Substitutions in a nanobody against a bacterial carbonic anhydrase

The target is a bacterial carbonic anhydrase, with this sequence: MQTIEKLLLENKAWAAEKVIDDPAFFKRLENVQKPEFLWIGCSDSRVPANEITQTLPGEIFVHRNIANLVIEDDVNALSVLEYAVVHLKVKHVIVCGHYNCGGVKAAMTDQSFGIIDGWIKGIKDLYEENRKEIDALENETDRVNRLVEHNVRKQVLTLAKTATIQKTWAREERPHIHGWVYGLKDGLIKQIFSLAPPVKSLDYQVV

The starting nanobody, numbered sequentially along its chain, is: EVQLVESGGGLVQAGGSLRLSCVASGIPLNEVSVAWYRQPPGNERDWVATILSKSGDYADSVKGRFTVSRDNAKNTLYLQMNSLEPEDTATYYCWDIIRQIWGQGTLVTVSS

The two are predicted to dock like this:
């Protein structure tokens, strides 16, 4: 049996098992999409959102790209954000990077990788902005991982500045924005940074 | 400790202009991520504008009339408001997105 054919057979088995466990499983999903989360993660094959959080289809709205970037004029990521926040009304937006990220490593070298060079330019800039701190770390793994954390923080800040988030935060107590980093060596998620919607109560005087 | 202080509000006739200032203290301005909000009397707060790295982003209701800028030497952010309308009457706040810190606000009243 060819490897690609195996994927289709495994899909049939998976669907059958879902129906056995819960006959209404696919019927509930057919007409309703109400995730509470938007996940912005890396395309790295080792970091699938649903599997590492033990969530089911329909629970997480997902966007993935190289190095989990949110770029100010990237219509792709911004369209996903608008749909999730304005239309699906997610309560949380998660930027989830991962340690030992290939895109982050690439940004720390002078080597050219083709089209991806333009994509990761913001990470190169971030490295230069933080070079003194990062280069003071003794080993390369620690340097890469510190830049991974800076990158996640930067994407959370970029999300917060978007018109979509600012308009929503003006009127609603959602979404909360989270910066997470997944550890490839232990499978655990570390929370690096978060931003909450602003407090609404400025139009009254207590004293 | 970080503080934001707005100033420049006042009474102005429709069609007029005002420039609001937001002075940051306790932190360099390049480390402050600021949005401008406003709250009309008796109504909910609205987003007005956000200062981006090289430009600004604006609510549709103020686009083309309002401009944001910064002066790092004075540690000050500005909101230039032109062609003011009575609907622009509100208390205007600057807000540090990262630290979740509001200024105390400055009242703008636009008379017809």
């Amino acid at each position: 049996m060819q490897t690609i054919e195996k994927l289709l057979l495994e899909n049939k088995a998976w669907a059958a098992e879902k129906v056995i466990d819960d006959p209404a499983f696919f019927k509930r999903l057919e007409n309703v999409q109400k995730p509470e989360f938007l996940w912005i993660g890396c395309s790295d094959s080792r970091v699938p959102a649903n599997e590492i959080t033990q969530t089911l289809p329909g629970e997480i709205f997902v966007h993935r790209n190289i190095a989990n970037l949110v770029i100010e004029d990237d219509v792709n990521a911004l369209s996903v954000l608008e749909y999730a926040v304005v239309h699906l009304k997610v309560k949380h937006v998660i930027v989830c990077g991962h340690y030992n990220c290939g895109g982050v490593k690439a940004a720390m070298t002078d080597q050219s990788f083709g089209i991806i060079d333009g994509w990761i330019k913001g990470i190169k800039d971030l490295y230069e902005e933080n070079r003194k701190e990062i280069d003071a770390l003794e080993n390369e793994t620690d340097r890469v991982n510190r830049l991974v954390e800076h990158n996640v923080r930067k994407q959370v800040l970029t999300l917060a500045k978007t018109a979509t988030i600012q308009k929503t935060w003006a009127r609603e107590e959602r979404p909360h924005i989270h910066g997470w980093v997944y550890g490839l060596k232990d499978g655990l998620i570390k929370q690096i940074f978060s931003l909450a919607p602003p407090v609404k109560s400025l139009d009254y005087q207590v004293v | 400790e970080v503080q934001l202080v707005e100033s420049g509000g006042g009474l102005v006739q429709a069609g007029g202009s005002l420039r609001l200032s937001c002075v940051a203290s306790g932190i360099p301005l390049n480390e402050v991520s600021v949005a401008w909000y406003r709250q009309p009397p008796g109504n909910e707060r609205d987003w007005v504008a956000t200062i981006l790295s090289k430009s600004g982003d604006y609510a549709d209701s103020v686009k083309g009339r309002f401009t944001v800028s910064r002066d790092n030497a004075k540690n000050t952010l500005y909101l230039q408001m032109n062609s003011l309308e009575p609907e622009d009457t509100a208390t205007y706040y600057c807000w540090d997105i990262i630290r979740q810190i509001w200024g105390q606000g400055t009242l703008v009243t636009v008379s017809s």

All structures and outcomes here are computed predictions, and none has been tested by experiment.

The first design carries D57T, which is predicted to bind more tightly than the starting nanobody. In the binder's CDR2, D57 only grazes target A163, and T57 lightly touches both K161 and A163. Elsewhere, binder W102 loses its packing against target P198. These light contacts do little to explain the gain. One possibility is that a neutral side chain costs less than a carboxylate to shield from water at this spot. D57T is carried forward.

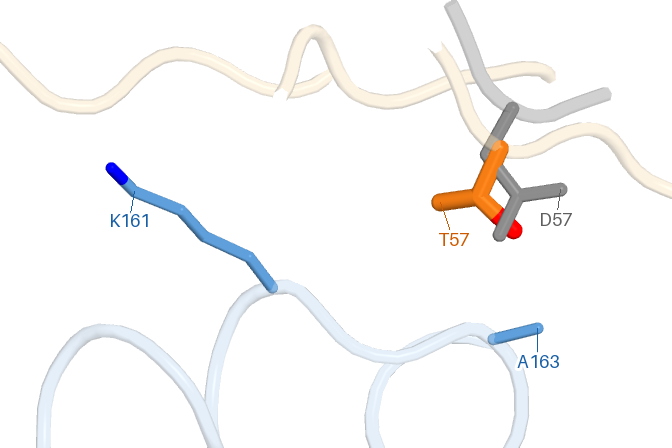
D57T beside target K161 and A163, with the old side chain in gray, the new one in orange and the target's residues in blue. The close-ups each come from a single predicted structure, whose polar contacts are dashed; the text follows the consensus of the predictions, so the two can differ.

Next comes I51L+W95R+I97G+I98V, which lowers predicted affinity sharply relative to the best design so far. Before the change, I51 in CDR2 just brushes target K161, while in CDR3, W95 packs against target W169 and P198, I97 against W169, and I98 against L157. The variant has no reliable bound pose, so its contacts cannot be read. Putting a charge in place of an aromatic ring and trimming two nearby side chains plausibly dismantles a hydrophobic patch, but no single substitution can be blamed. None is kept.

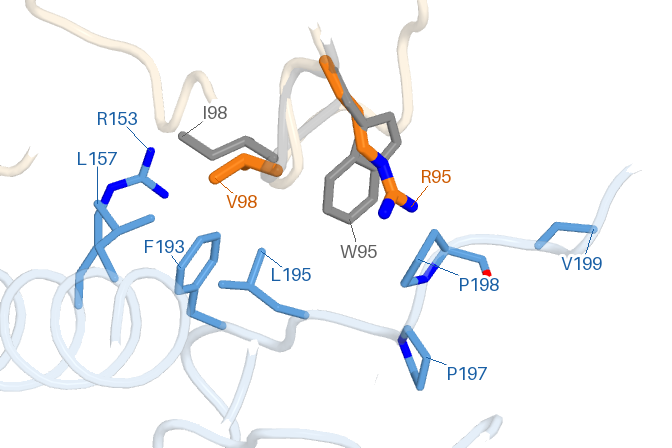
W95R and I98V, with the variant laid onto the earlier design's pose, near target L157, F193, L195, P197 and P198.

Carrying I97M, the binder forms a stronger modelled interaction than the best design so far. I97 in CDR3 rests against target W169, whereas M97 packs against A160 and K161 in a helical part of the target. Methionine stays hydrophobic but is longer, unbranched and more flexible, which may let it settle against the alanine and the hydrocarbon stretch of the lysine. I97M joins D57T in the best design so far.

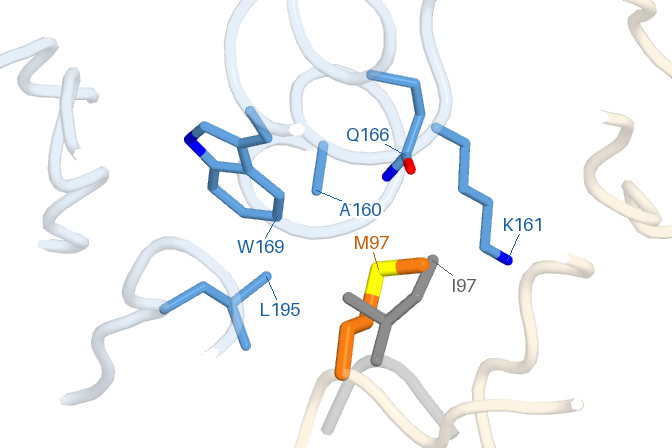
I97M among target A160, K161, Q166, W169 and L195.

Swapping in I98V+Q100N is expected to leave the nanobody about as good a binder as the best design so far. Both substitutions shorten CDR3 side chains. I98 packs against target L157 and F193, and V98 retains only F193. Q100 hydrogen-bonds to the backbone of target A196, while N100 merely skims P198 and V199. The L157 contact and the hydrogen bond therefore seem dispensable in this setting. The pair is not carried forward.

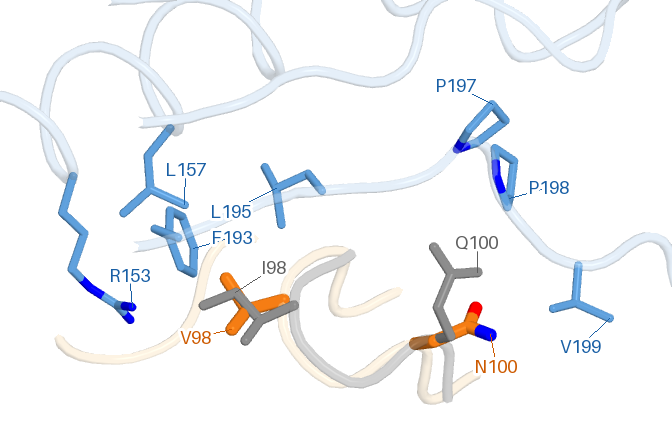
I98V and Q100N near target L157, F193, L195, P198 and V199.

With T50K+L52V in CDR2, binding is predicted to be far looser than in the best design so far. Binder T50 packs against target K161, and L52 against E72 and K161. After the change, no dependable pose emerges. A lysine at position 50 would bring a long, positively charged side chain up against the target's own lysine, so crowding and repulsion are reasonable suspects, although this design cannot separate them from the effect of L52V. Both substitutions are dropped.

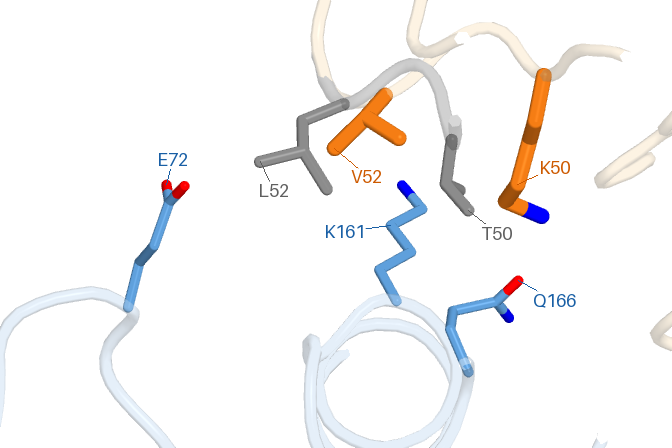
T50K and L52V near target E72, K161 and Q166.

The combination L29A+L52V+S53G+I98T raises predicted affinity over the best design so far. Binder positions 29 in CDR1 and 53 in CDR2 make no lasting contact with the target, before or after. L52 packs against target E72 and K161, whereas V52 packs against L157 and K161. In CDR3, I98 touches target L157 and F193, and T98 lies against the strand residues F193 and L195. Elsewhere, binder S55 gains a hydrogen bond to target E72, and binder E44 gains packing and a salt bridge with R171, while the salt bridge from binder D60 to K167 is lost.

The smaller side chains may let the loops seat differently, with V52 taking over the L157 contact, but the credit belongs to the group as a whole. Since valine is acceptable at position 52 here, T50K becomes the likelier cause of the previous design's setback. All four substitutions are carried forward.

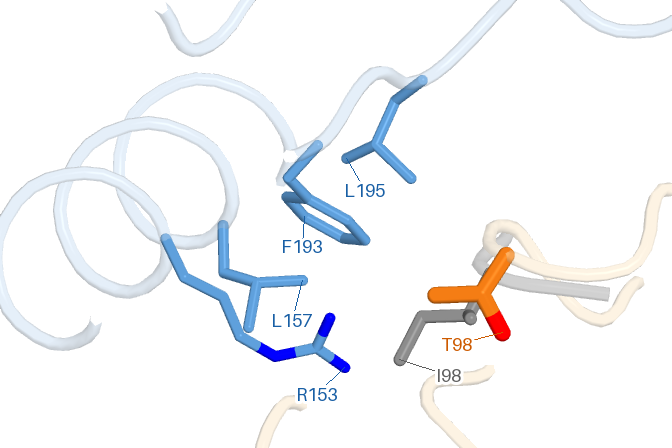
I98T near target R153, L157, F193 and L195.

Carrying T57D+W95M, the binder is modelled to interact much more weakly than the best design so far. By now, binder T57 both packs against target K161 and hydrogen-bonds to its backbone. D57 keeps the packing but loses the bond, as might be expected of a carboxylate with no hydrogen to donate. Binder W95 spreads across target W169, P197 and P198, while M95 reaches only P198. A broad aromatic face suits tryptophan and proline rings, and methionine offers much less surface. Either change could contribute, and neither is kept.

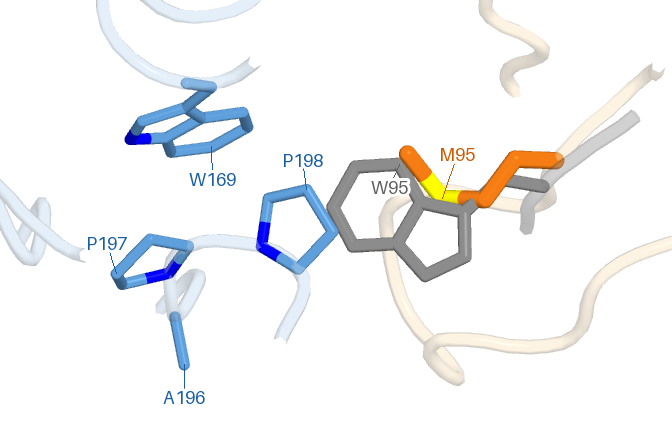
W95M near target W169, A196, P197 and P198.

Swapping in T57R alone is expected to make a much weaker binder than the best design so far. R57 retains the hydrogen bond to the backbone of target K161, trades packing on K161 for packing on E72 and A163, and forms a salt bridge with E72. Binder T50 gains a hydrogen bond to target Q166, and binder M97 packs against K161. However, binder V52 comes off target L157, and binder S55 loses its hydrogen bonds to E72 and K161. The bulky, charged arginine may disturb how CDR2 sits as a whole, and the new salt bridge evidently does not compensate. T57 stays.

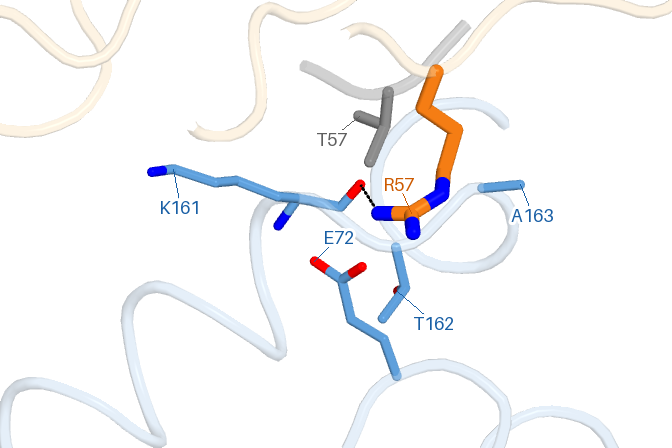
T57R near target E72, K161, T162 and A163.

The next design, T50S+S55Y, probably binds far more loosely than the best design so far. Binder S50 still packs against target K161, as T50 does. The side-chain hydrogen bonds from binder S55 to target E72 and K161 disappear, and Y55 bonds to K161 only through its own backbone. Binder D60 recovers its salt bridge with target K167, while binder E44 stops packing against R171. Tyrosine may be too large for the space that serine occupies, though the methyl group lost at position 50 could also matter. The pair is discarded.

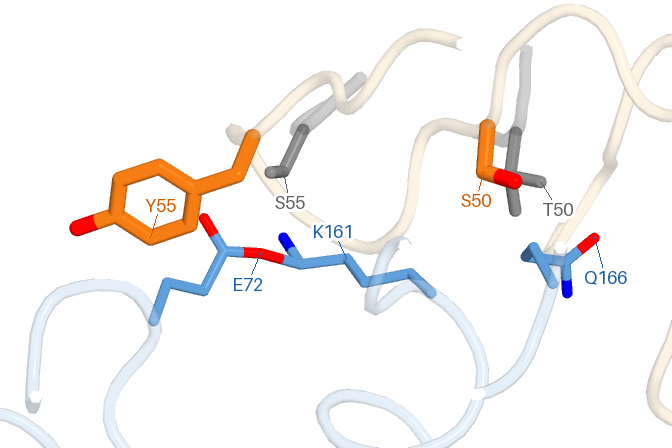
S55Y and T50S near target E72, K161 and Q166.

On its own, S55G keeps predicted affinity about level with the best design so far. Glycine gives up the serine's hydrogen bonds to target E72 and K161 and makes only glancing contact with K161, while binder M97 picks up packing against target W169. Those hydrogen bonds thus appear to add little net benefit, perhaps because water satisfies the charged groups nearly as well. Their loss alone is unlikely to explain the large drops with T57R or T50S+S55Y. S55 is retained.

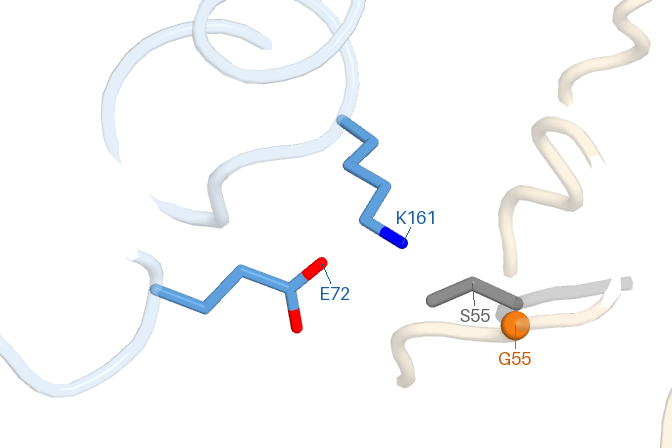
S55G beside target E72 and K161.

Carrying V52F+S55T, the binder has a much weaker computed interaction than the best design so far. Binder V52 packs against target L157 and K161, and F52 extends that contact to K154 and T158. Binder T55 hydrogen-bonds to target K161 through both side chain and backbone, but lacks the serine's bond to E72. The contacts offer no clear explanation, since the packing broadens and the E72 bond seems dispensable. Added bulk at either position may strain CDR2 against the target. Neither substitution is carried forward.

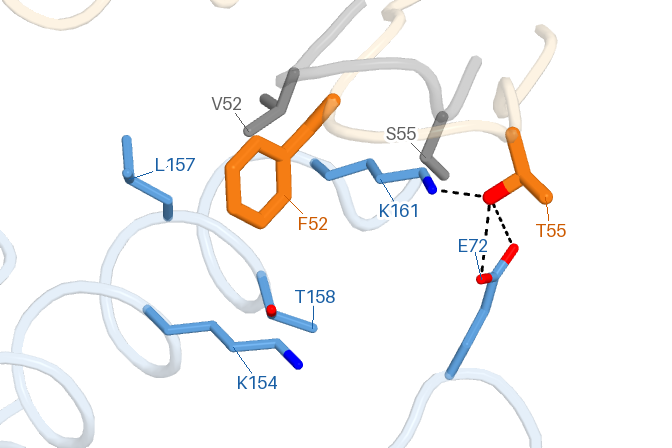
V52F and S55T near target E72, K154, L157, T158 and K161.

Swapping in T57E+W95F is expected to leave a far weaker binder than the best design so far. Binder E57 loses the threonine's packing and hydrogen bond at target K161 and only grazes K161 and A163. Binder F95 keeps target P198 but, unlike tryptophan, does not cover W169 or P197. Binder V52 also loses its packing against K161, and binder S55 its hydrogen bonds. The result resembles T57D+W95M and suggests that aromatic character alone may not be enough at position 95. Both designs also put an acid at position 57, however, so the effects remain entangled. The pair is dropped.

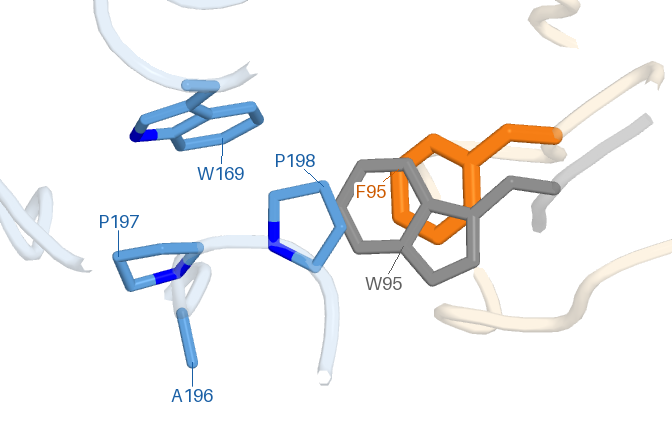
W95F near target W169, A196, P197 and P198.

With G56T in CDR2, predicted binding is hard to distinguish from that of the best design so far. Neither glycine nor threonine makes a persistent contact with the target. Nearby, binder S55 gains packing against target K161, and binder M97 exchanges target A160 for L195. The position seems to have room for a small side chain without benefiting from it. G56 stays.

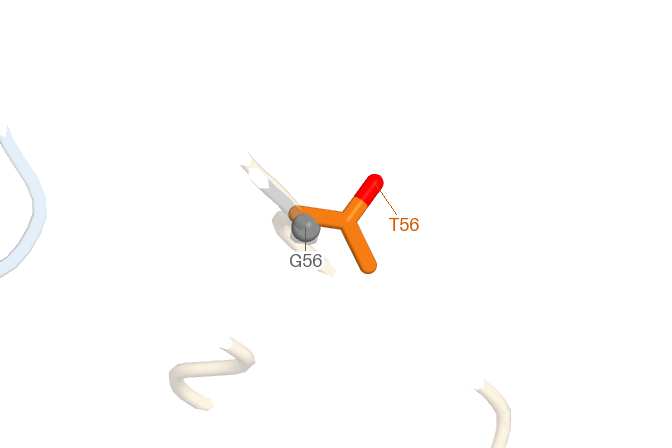
G56T, with no target residue close enough to be drawn.

In CDR1, N30S+V32L raises predicted affinity above that of the best design so far. Neither position holds a contact with the target before or after, and the only contact change is that binder W102 stops packing against target L202. The interface contacts do not account for the gain. An indirect effect on the nanobody's own packing or loop shape is possible, and it could come from either substitution. Both are carried forward.

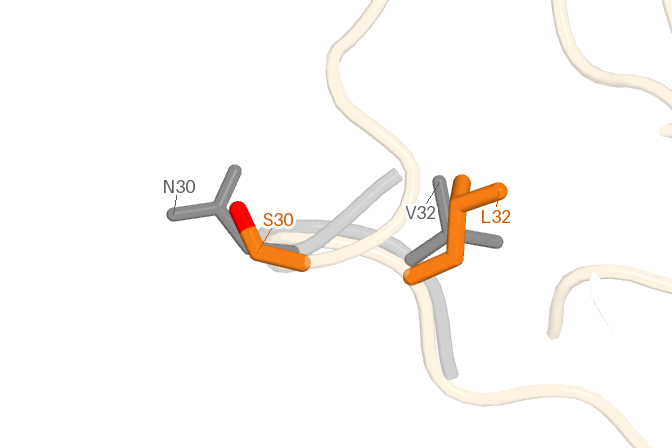
N30S and V32L, with no target residue close enough to be drawn.

Carrying T57S, the binder forms a modelled interaction that roughly matches the best design so far. Like threonine, S57 packs against target K161 and hydrogen-bonds to its backbone, and binder W102 regains contact with target L202. The threonine's methyl group appears unnecessary. Together with the other variants here, this suggests that what suits position 57 is a small, uncharged side chain bearing a hydroxyl. T57 is kept.

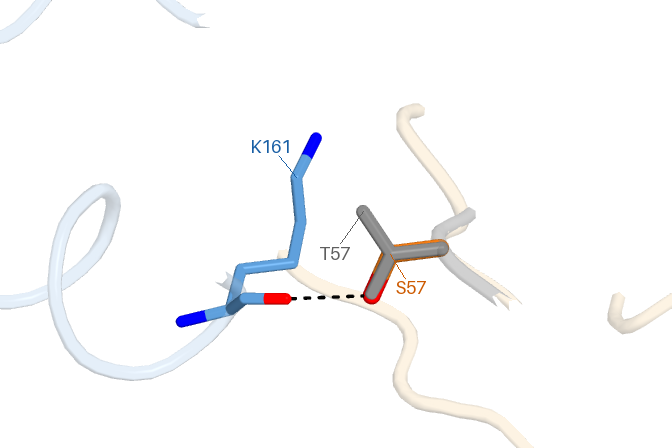
T57S beside target K161.

The best design overall carries L29A+N30S+V32L+L52V+S53G+D57T+I97M+I98T. It has a confidently modelled interface and is predicted to bind far more strongly than the starting nanobody.

Its sequence is: EVQLVESGGGLVQAGGSLRLSCVASGIPASELSVAWYRQPPGNERDWVATIVGKSGTYADSVKGRFTVSRDNAKNTLYLQMNSLEPEDTATYYCWDMTRQIWGQGTLVTVSS

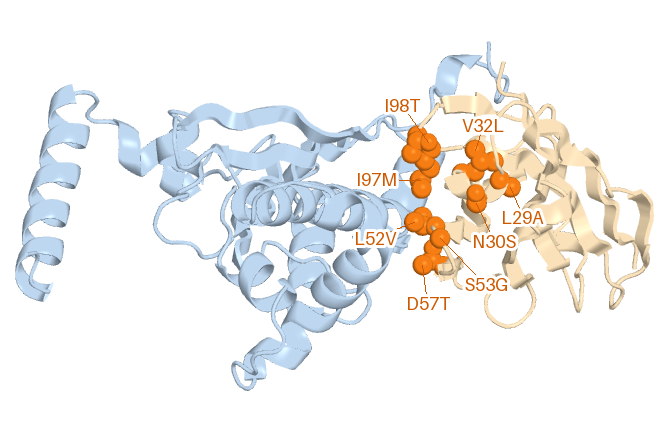
The whole final complex, with the target in pale blue, the binder in pale orange and the side chains that differ from the start as orange spheres.

Against this target, the predictions favor a compact CDR2 gathered around target K161, which binder T50, V52, S55 and T57 all touch. The clearest preference is for threonine or serine at position 57, hydrogen-bonding to the K161 backbone. Threonine at 50, a modest aliphatic side chain such as valine at 52, and serine or glycine at 55 complete that arrangement.

In CDR3, the predictions favor hydrophobic coverage: W95 across target W169, P197 and P198, and a flexible M97 against A160 and W169. A compact threonine at 98 is accommodated against target F193 and L195, while the hydrogen bond from binder Q100 to A196 appears optional. The framework supplies the rest, with binder Y37 and W47 around target Q166, binder E44, R45 and D46 around R171, and binder W102 on P198. These framework residues are never varied, so their ideal side chains are unknown. The favored CDR1 has A29, S30 and L32, although any benefit there seems indirect.

The predictions argue against charged side chains at binder position 57, even one that forms a salt bridge. They also caution against lysine at 50, aromatic bulk at 52 or 55, and replacing W95, though each of these is seen only alongside other substitutions. Throughout, a good fit of small CDR2 side chains and hydrophobic CDR3 side chains seems to matter more to predicted binding than simply adding contacts.